Mutating a minibinder against a Bacteroides caccae acetyltransferase domain protein

Target, a maltose/galactoside acetyltransferase domain-containing protein, possibly one domain of it: MFLRILNKLRRESYKLFRPILWGRSLQINGIPTIGNIKRLELGYDVSLNSDCYIQCVGGVKIDNCVTISHGVKILTSGLDTSDYPNKCICKNREHIQAPVHIGEGVWLCAGSMVMPGVTIAPKIIVAAGSVVTKNLDREGWLYAGIPAKPIKSFLK

Starting binder: MSKKEMIEKGLKLLKMHLEVVGKNGLAPMDQSDIEYGIGYLEEQVEEEADKKKLEALKERFEEVKEKAKNQ

Predicted starting complex, target first:
């Protein structure tokens, strides 16, 4: 009982104090983690599920009707490895940032991960547990695996 | 939603959140969320009545944090 009340308060407060999340027919079915939310562009009819991690420091654009399932991670930053292993990545960690764009109607299934700089074309389904390391450009396809590869088309 | 409606709802939610965690324990995620909400409302409130309500809630929050330390 009290945990249900507390979780409702957590969700309502989370949305209220982050105006970019207001309206838009947005569904939040748990508490996401959204870093640097000012660099998030959010469309309409988006669903964000529990334990999503959205790192917006490099810029994230999520188009209309996108579903982001439980435990999805969207990354836009990583450490610079251009001189590795010649220089140890130590106290002076340098970051490279690259934006992510999630096209209209995409479904990122549970536990999938999107790497910095990726653009996903509309109406793609990314299967559970997949890791997207490159742009996905086959609209209306299912992609799966580590790294994600095209599996089948839903186009008629 | 108007700014005035947001402030009223925000103060109410913050009060309710503090009541629940004051009775049932303050988890780290709740502490972080309450701190975020207080900071946001501090930037928004303009009327003295709302500022007074926020200050009272900030005092309540300090009490809740102190209670959590002693558990």
């Amino acid at each position: 009982m009290f945990l249900r009340i507390l979780n409702k308060l957590r969700r309502e407060s989370y949305k209220l104090f982050r105006p970019i999340l207001w309206g838009r027919s947005l569904q939040i079915n748990g508490i996401p983690t959204i870093g640097n939310i000012k660099r998030l562009e959010l469309g309409y009819d988006v669903s964000l599920n529990s334990d999503c991690y959205i790192q917006c420091v490099g810029g994230v654009k999520i188009d209309n009707c996108v579903t982001i399932s439980h435990g999805v991670k969207i990354l836009t930053s990583g450490l610079d490895t251009s001189d590795y292993p010649n220089k140890c990545i130590c106290k002076n960690r340098e970051h490279i940032q690259a934006p992510v764009h999630i096209g209209e109607g995409v479904w990122l299934c549970a536990g999938s991960m999107v790497m910095p700089g990726v653009t996903i074309a509309p109406k793609i389904i990314v299967a559970a547990g997949s890791v997207v390391t490159k742009n996905l450009d086959r609209e209306g396809w299912l992609y799966a695996g580590i790294p994600a590869k095209p599996i089948k088309s839903f186009l008629k | 939603m108007s700014k005035k409606e947001m402030i009223e709802k925000g103060l109410k939610l913050l009060k309710m959140h503090l009541e629940v965690v004051g009775k049932n324990g303050l988890a780290p995620m709740d502490q972080s969320d309450i701190e975020y909400g207080i900071g946001y409302l501090e930037e928004q409130v303009e009327e003295e009545a709302d500022k007074k309500k926020l200050e009272a809630l900030k005092e309540r929050f300090e009490e809740v944090k102190e209670k959590a330390k002693n558990q």

The site was a largely helical stretch near the target's N-terminus. Binder helix 1 lay against target Phe2, Leu6, Leu9, Glu12, Leu16 and Trp22. Helix 2 met target Arg10, Phe17, Arg18, Pro19 and Ile31, with binder Asp30 forming a salt bridge to Arg10.

All structures were modelled, and each outcome was inferred from the modelled interface rather than measured. Every variant was compared with the parent sequence, the best binder up to that point.

1. Changing methionine 6 to alanine and methionine 29 to glutamate left predicted affinity about the same. Ala6 kept target Trp22 but lost Leu16, while Glu29 lost target Ile31 and only grazed Arg10. Neither methionine seemed essential.

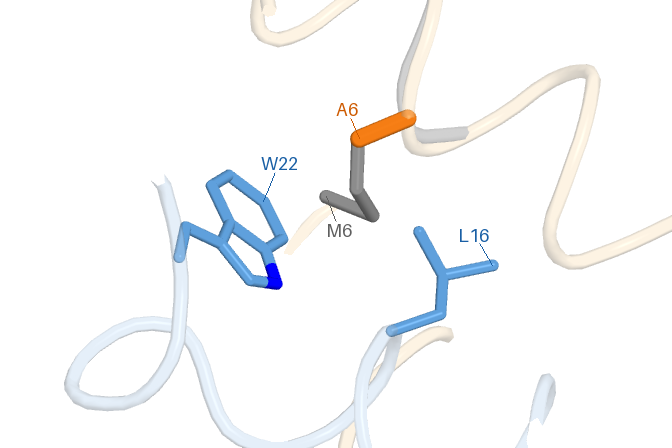
Methionine 6 to alanine near target Leu16 and Trp22, with the old side chain gray, the new one orange and target residues blue. The close-ups each come from a single predicted structure, whose polar contacts are dashed; the text goes by what most predictions agree on, which may be fewer bonds.

2. Tyrosine 40 to methionine, with leucine 41 to lysine, caused a large predicted loss. Both original residues had packed against target Phe17, and Tyr40 also against Pro19. The variant could not be placed reliably, perhaps because a charge was unwelcome where leucine had covered an aromatic ring.

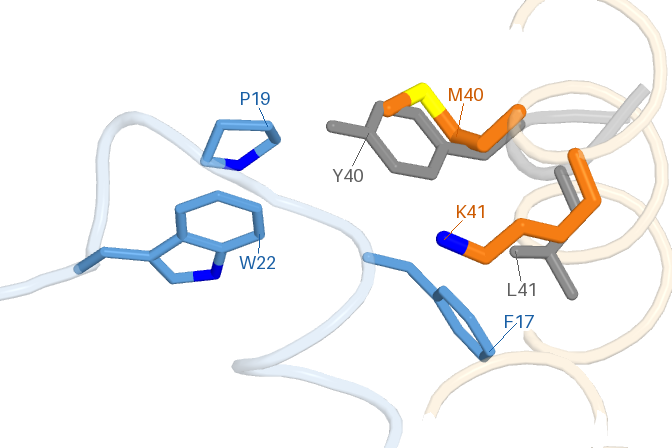
Tyrosine 40 to methionine and leucine 41 to lysine, with target Phe17, Pro19 and Trp22.

3. With lysine 9 to arginine and glycine 39 to alanine, the binder was about as likely to bind, by the model. Arg9 touched target Leu16 more lightly than lysine had, and position 39 stayed out of contact.

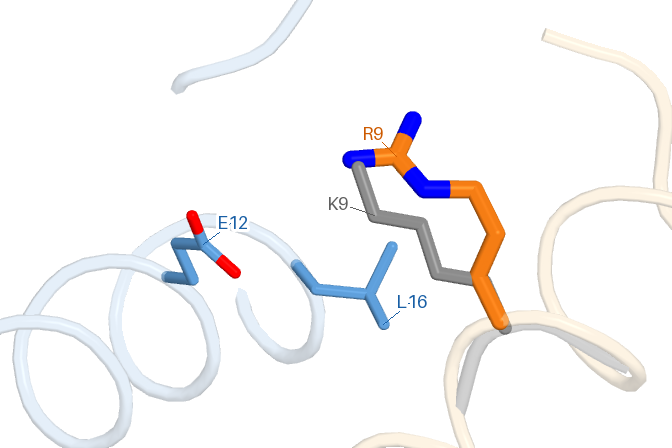
Lysine 9 to arginine beside target Glu12 and Leu16.

4. Methionine 1 to leucine and glycine 10 to serine sharply lowered predicted affinity. Met1 had rested on target Leu16, and Gly10 had skimmed Leu16 and Phe17. No dependable pose emerged. Even a small polar side chain may crowd so close an approach, though either mutation could have been responsible.

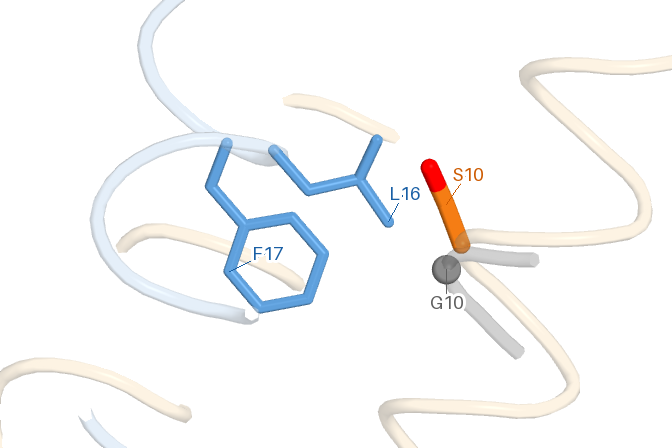
Glycine 10 to serine near target Leu16 and Phe17.

5. Histidine 17 to tyrosine, together with tyrosine 36 to histidine, produced a predicted gain. The larger ring of Tyr17 packed against target Leu6, Leu9 and Ser13, which histidine had only brushed. His36 kept the contacts with target Phe17 and Arg18 and added a hydrogen bond to the Phe17 backbone. Binder Leu13 also gained target Ser13 and binder Leu14 gained Phe17, while binder Met6 lost Leu16. Fuller packing, the hydrogen bond or both may have helped. This variant became the parent sequence.

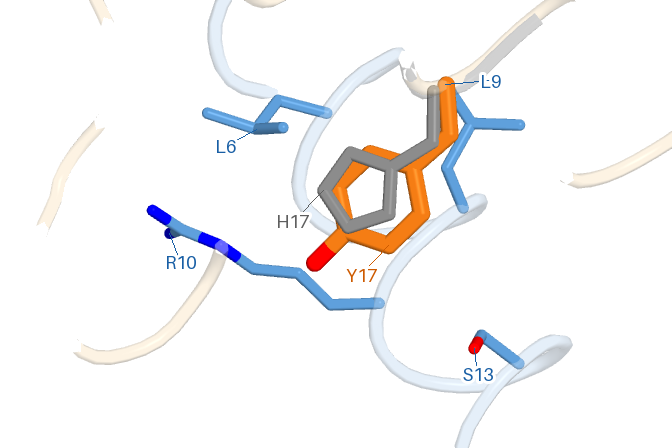
Histidine 17 to tyrosine among target Leu6, Leu9, Arg10 and Ser13.

6. Predicted affinity fell steeply with aspartate 30 to alanine and glycine 37 to isoleucine. Alanine could not form the salt bridge to target Arg10, and isoleucine added branched bulk where glycine had just reached target Phe17. Either could explain why the model found no convincing placement.

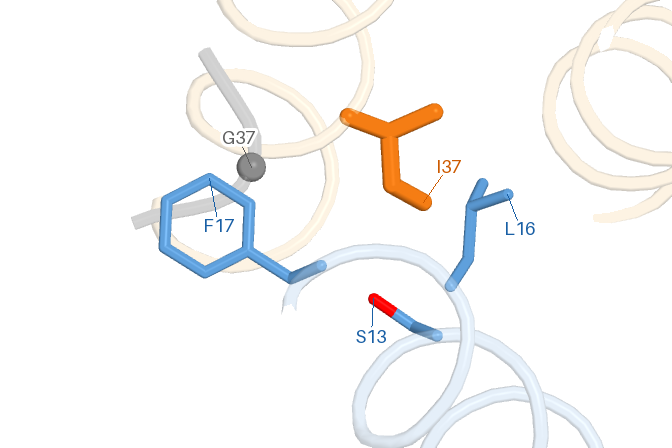
Glycine 37 to isoleucine near target Ser13, Leu16 and Phe17.

7. After methionine 29 to isoleucine and aspartate 33 to leucine, predicted affinity rose. In the parent sequence, Met29 had packed only on target Arg10, whereas Ile29 also reached Ile31. Asp33 had lightly touched target Arg10, Ser13, Tyr14 and Arg18, whereas Leu33 settled against Arg10 and Tyr14. Nonpolar side chains plausibly suited the arginine's carbon stem and the tyrosine ring, though neither mutation was tested alone. Both were carried into the new parent sequence.

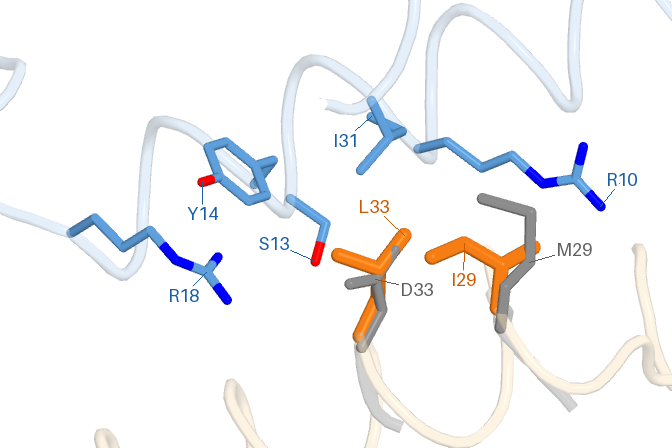
Aspartate 33 to leucine and methionine 29 to isoleucine, with target Arg10, Tyr14 and Ile31.

8. Glutamine 31 to glutamate and glycine 39 to alanine brought no clear predicted change. Neither helix 2 position held a lasting target contact before or after, so the new charge had no obvious partner.

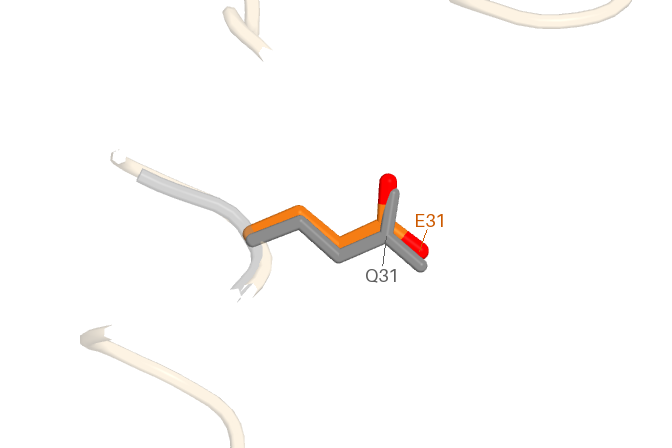
Glutamine 31 to glutamate, with no target residue nearby.

9. Predicted affinity held steady with glutamate 43 to glutamine and glutamine 71 to asparagine. These conservative mutations, in helix 2 and at the C-terminus, lay outside the interface.

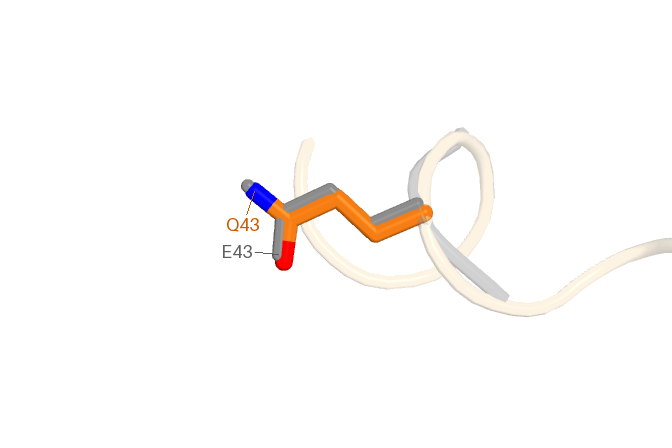
Glutamate 43 to glutamine, with no target residue in range.

10. Glutamate 8 to lysine and lysine 69 to alanine were neutral in the prediction. One reversed a charge on helix 1 and the other removed one from helix 3, but neither position engaged the target.

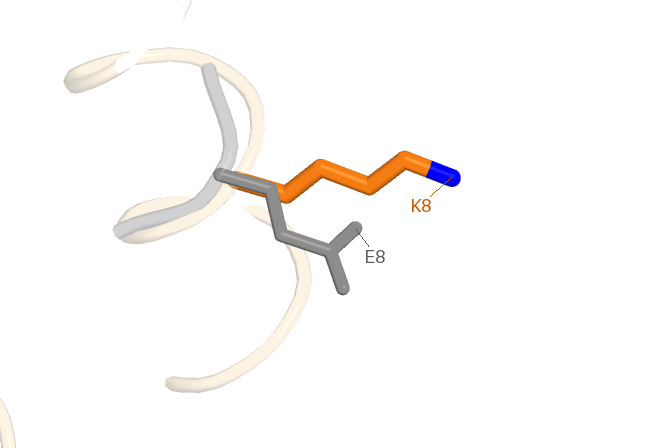
Glutamate 8 to lysine, with no target residue close by.

11. Pairing isoleucine 7 to valine with lysine 9 to arginine made little predicted difference. Position 7 remained clear of the target, and Arg9 packed on target Leu16 as lysine had, presumably through its similar carbon chain.

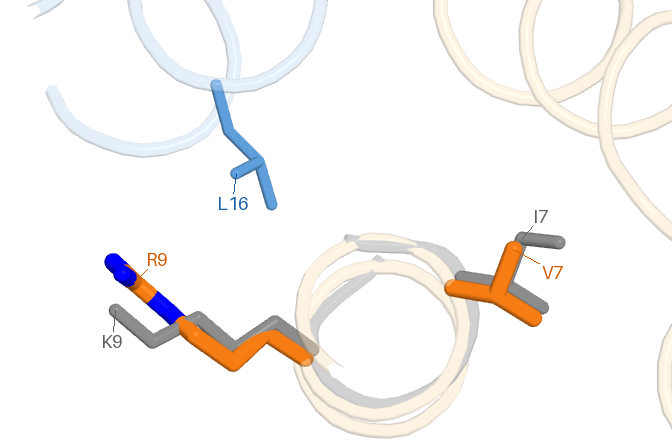
Lysine 9 to arginine and isoleucine 7 to valine, with target Leu16.

12. Lysine 9 to arginine with glutamate 47 to lysine left the modelled chance of binding level. Arg9 only grazed target Leu16, and the charge reversal sat in a loop without steady target contact.

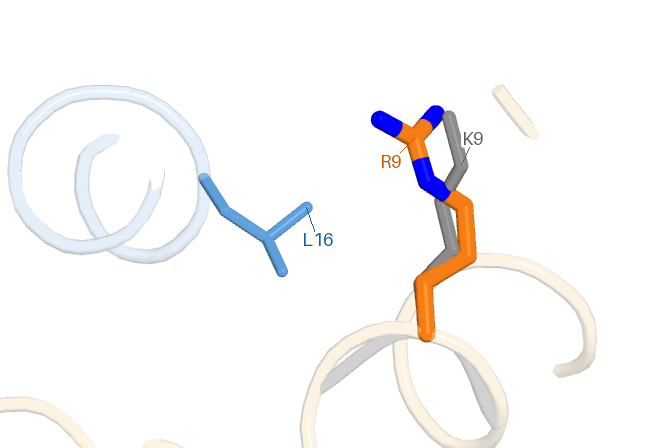
Lysine 9 to arginine next to target Leu16.

13. Lysine 9 to arginine plus lysine 52 to arginine gave neither a predicted gain nor a loss. Both preserved charge. The contact with target Leu16 loosened, and position 52 in helix 3 stayed off the interface.

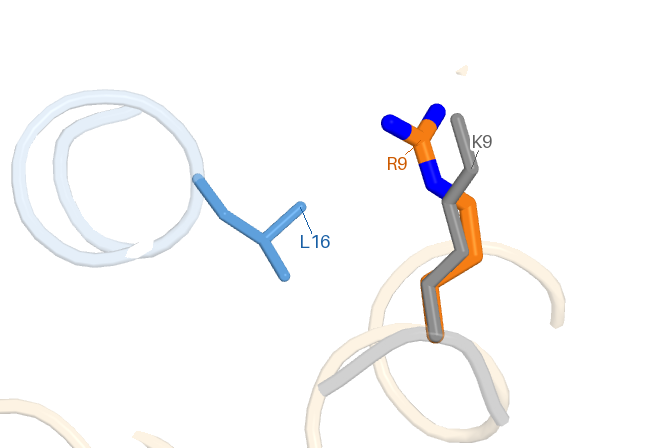
Lysine 9 to arginine alongside target Leu16.

14. Combining lysine 9 to arginine with tyrosine 17 to histidine left predicted affinity essentially unchanged. Arg9 skimmed target Leu16, and His17 only brushed target Leu6, Leu9, Arg10 and Ser13, where tyrosine had packed. Tyr17 thus appeared dispensable in this background, hinting that His36 had contributed to the gain in variant 5.

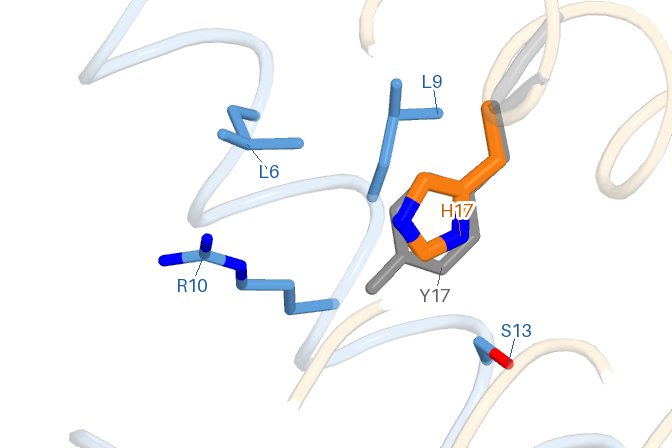
Tyrosine 17 to histidine among target Leu6, Leu9, Arg10 and Ser13.

15. Glycine 10 to asparagine and aspartate 30 to threonine made the binder far less likely to bind, by the model, and its position became uncertain. Asparagine put polar bulk beside target Leu16 and Phe17, while threonine lacked the charge to pair with target Arg10. Both positions had featured in earlier predicted losses, so the cause remained ambiguous.

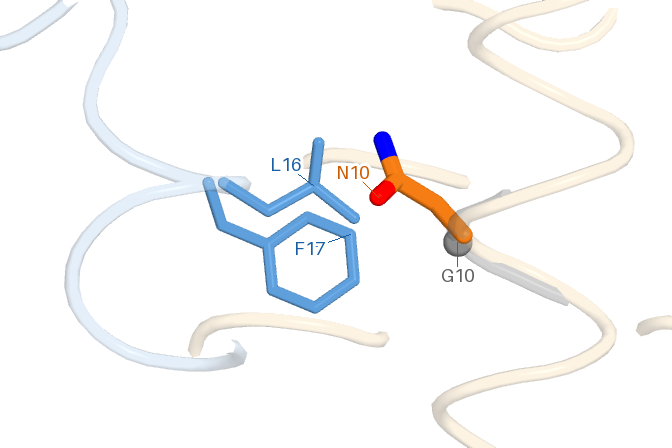
Glycine 10 to asparagine near target Leu16 and Phe17, with the variant laid onto the parent sequence's pose.

16. Methionine 16 to tryptophan and tyrosine 40 to lysine hardly moved predicted affinity. Trp16 kept target Leu9 and added Ile5. Lys40 kept target Phe17 but lost Pro19, and binder Met6 gained Phe17. These effects may have offset each other. Tolerance at position 40 pointed toward Lys41 as the likelier problem in variant 2.

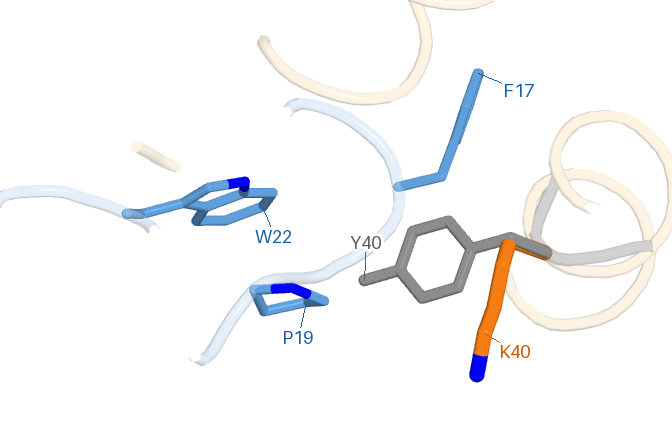
Tyrosine 40 to lysine near target Phe17, Pro19 and Trp22.

17. A large predicted loss followed asparagine 24 to tryptophan and leucine 33 to tryptophan. Trp24 still met target Phe2, and Trp33 kept target Arg10 and Tyr14 while adding Ile31, but binder Ile29 lost Arg10. The bulky rings may have disturbed the fit, although the contacts did not explain so large a drop.

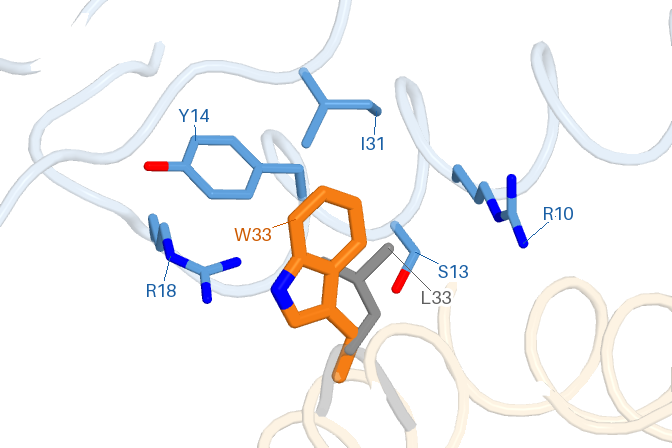
Leucine 33 to tryptophan with target Arg10, Tyr14 and Ile31.

18. With valine 20 to alanine and glycine 37 to alanine, predicted affinity stayed much the same. Ala20 traded packing on target Leu9 for light contact with Phe2, Leu6 and Leu9. Ala37 packed on target Phe17, while binder Leu14 lost that contact. Position 37 apparently had room for a methyl group.

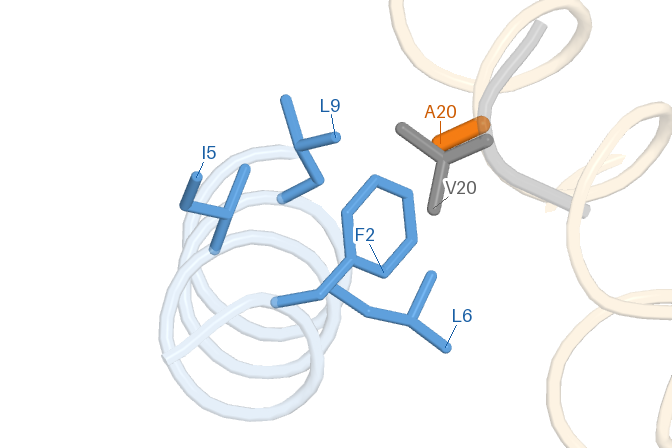
Valine 20 to alanine near target Phe2, Ile5, Leu6 and Leu9.

19. Methionine 1 to alanine and aspartate 30 to glutamine cut predicted affinity heavily, leaving no trustworthy pose. Alanine shortened a side chain that had reached target Leu16, and neutral glutamine could not make the salt bridge to target Arg10. Every Asp30 replacement had now accompanied a large predicted loss, though always alongside another mutation.

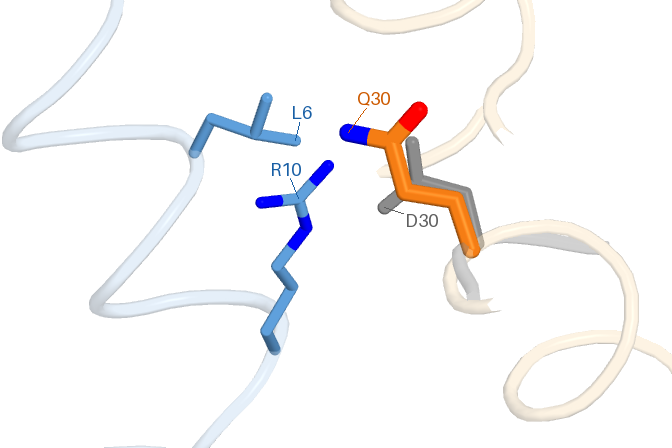
Aspartate 30 to glutamine near target Leu6 and Arg10, with the variant laid onto the parent sequence's pose.

Variant 7 was the best overall, carrying Tyr17, Ile29, Leu33 and His36. Its interface was modelled with confidence, and its predicted affinity was far above that of the starting binder.

Final binder: MSKKEMIEKGLKLLKMYLEVVGKNGLAPIDQSLIEHGIGYLEEQVEEEADKKKLEALKERFEEVKEKAKNQ

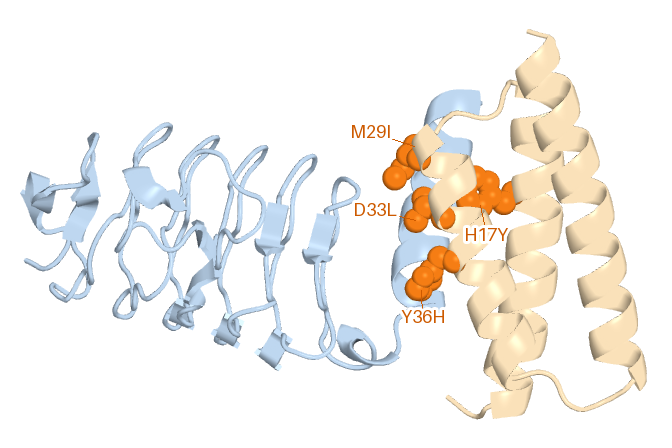
The final complex, with the target pale blue, the binder pale orange and the side chains that differ from the start as orange spheres.

Against this target, the predictions favored an acidic residue at binder position 30 to pair with target Arg10, flanked by medium-sized nonpolar residues at 29 and 33 that covered Arg10, Tyr14 and Ile31. Around target Phe17, they favored histidine at 36 for a backbone hydrogen bond, leucine at 41, and glycine or alanine at 37. Helix 1 supplied mostly nonpolar packing along target Leu6, Leu9 and Leu16 through Leu13, Met16, Tyr17 and Val20, with latitude at 16, 17 and 20. Keeping Met1 and Gly10 was also the safer choice.

The changes to avoid, by these predictions, were neutralizing Asp30, replacing Met1 or Gly10, putting bulk at 37 or a charge at 41, and placing tryptophans at 24 and 33 together. Each warning came from paired mutations, so individual blame remained an inference. Mutations away from the interface offered no predicted benefit.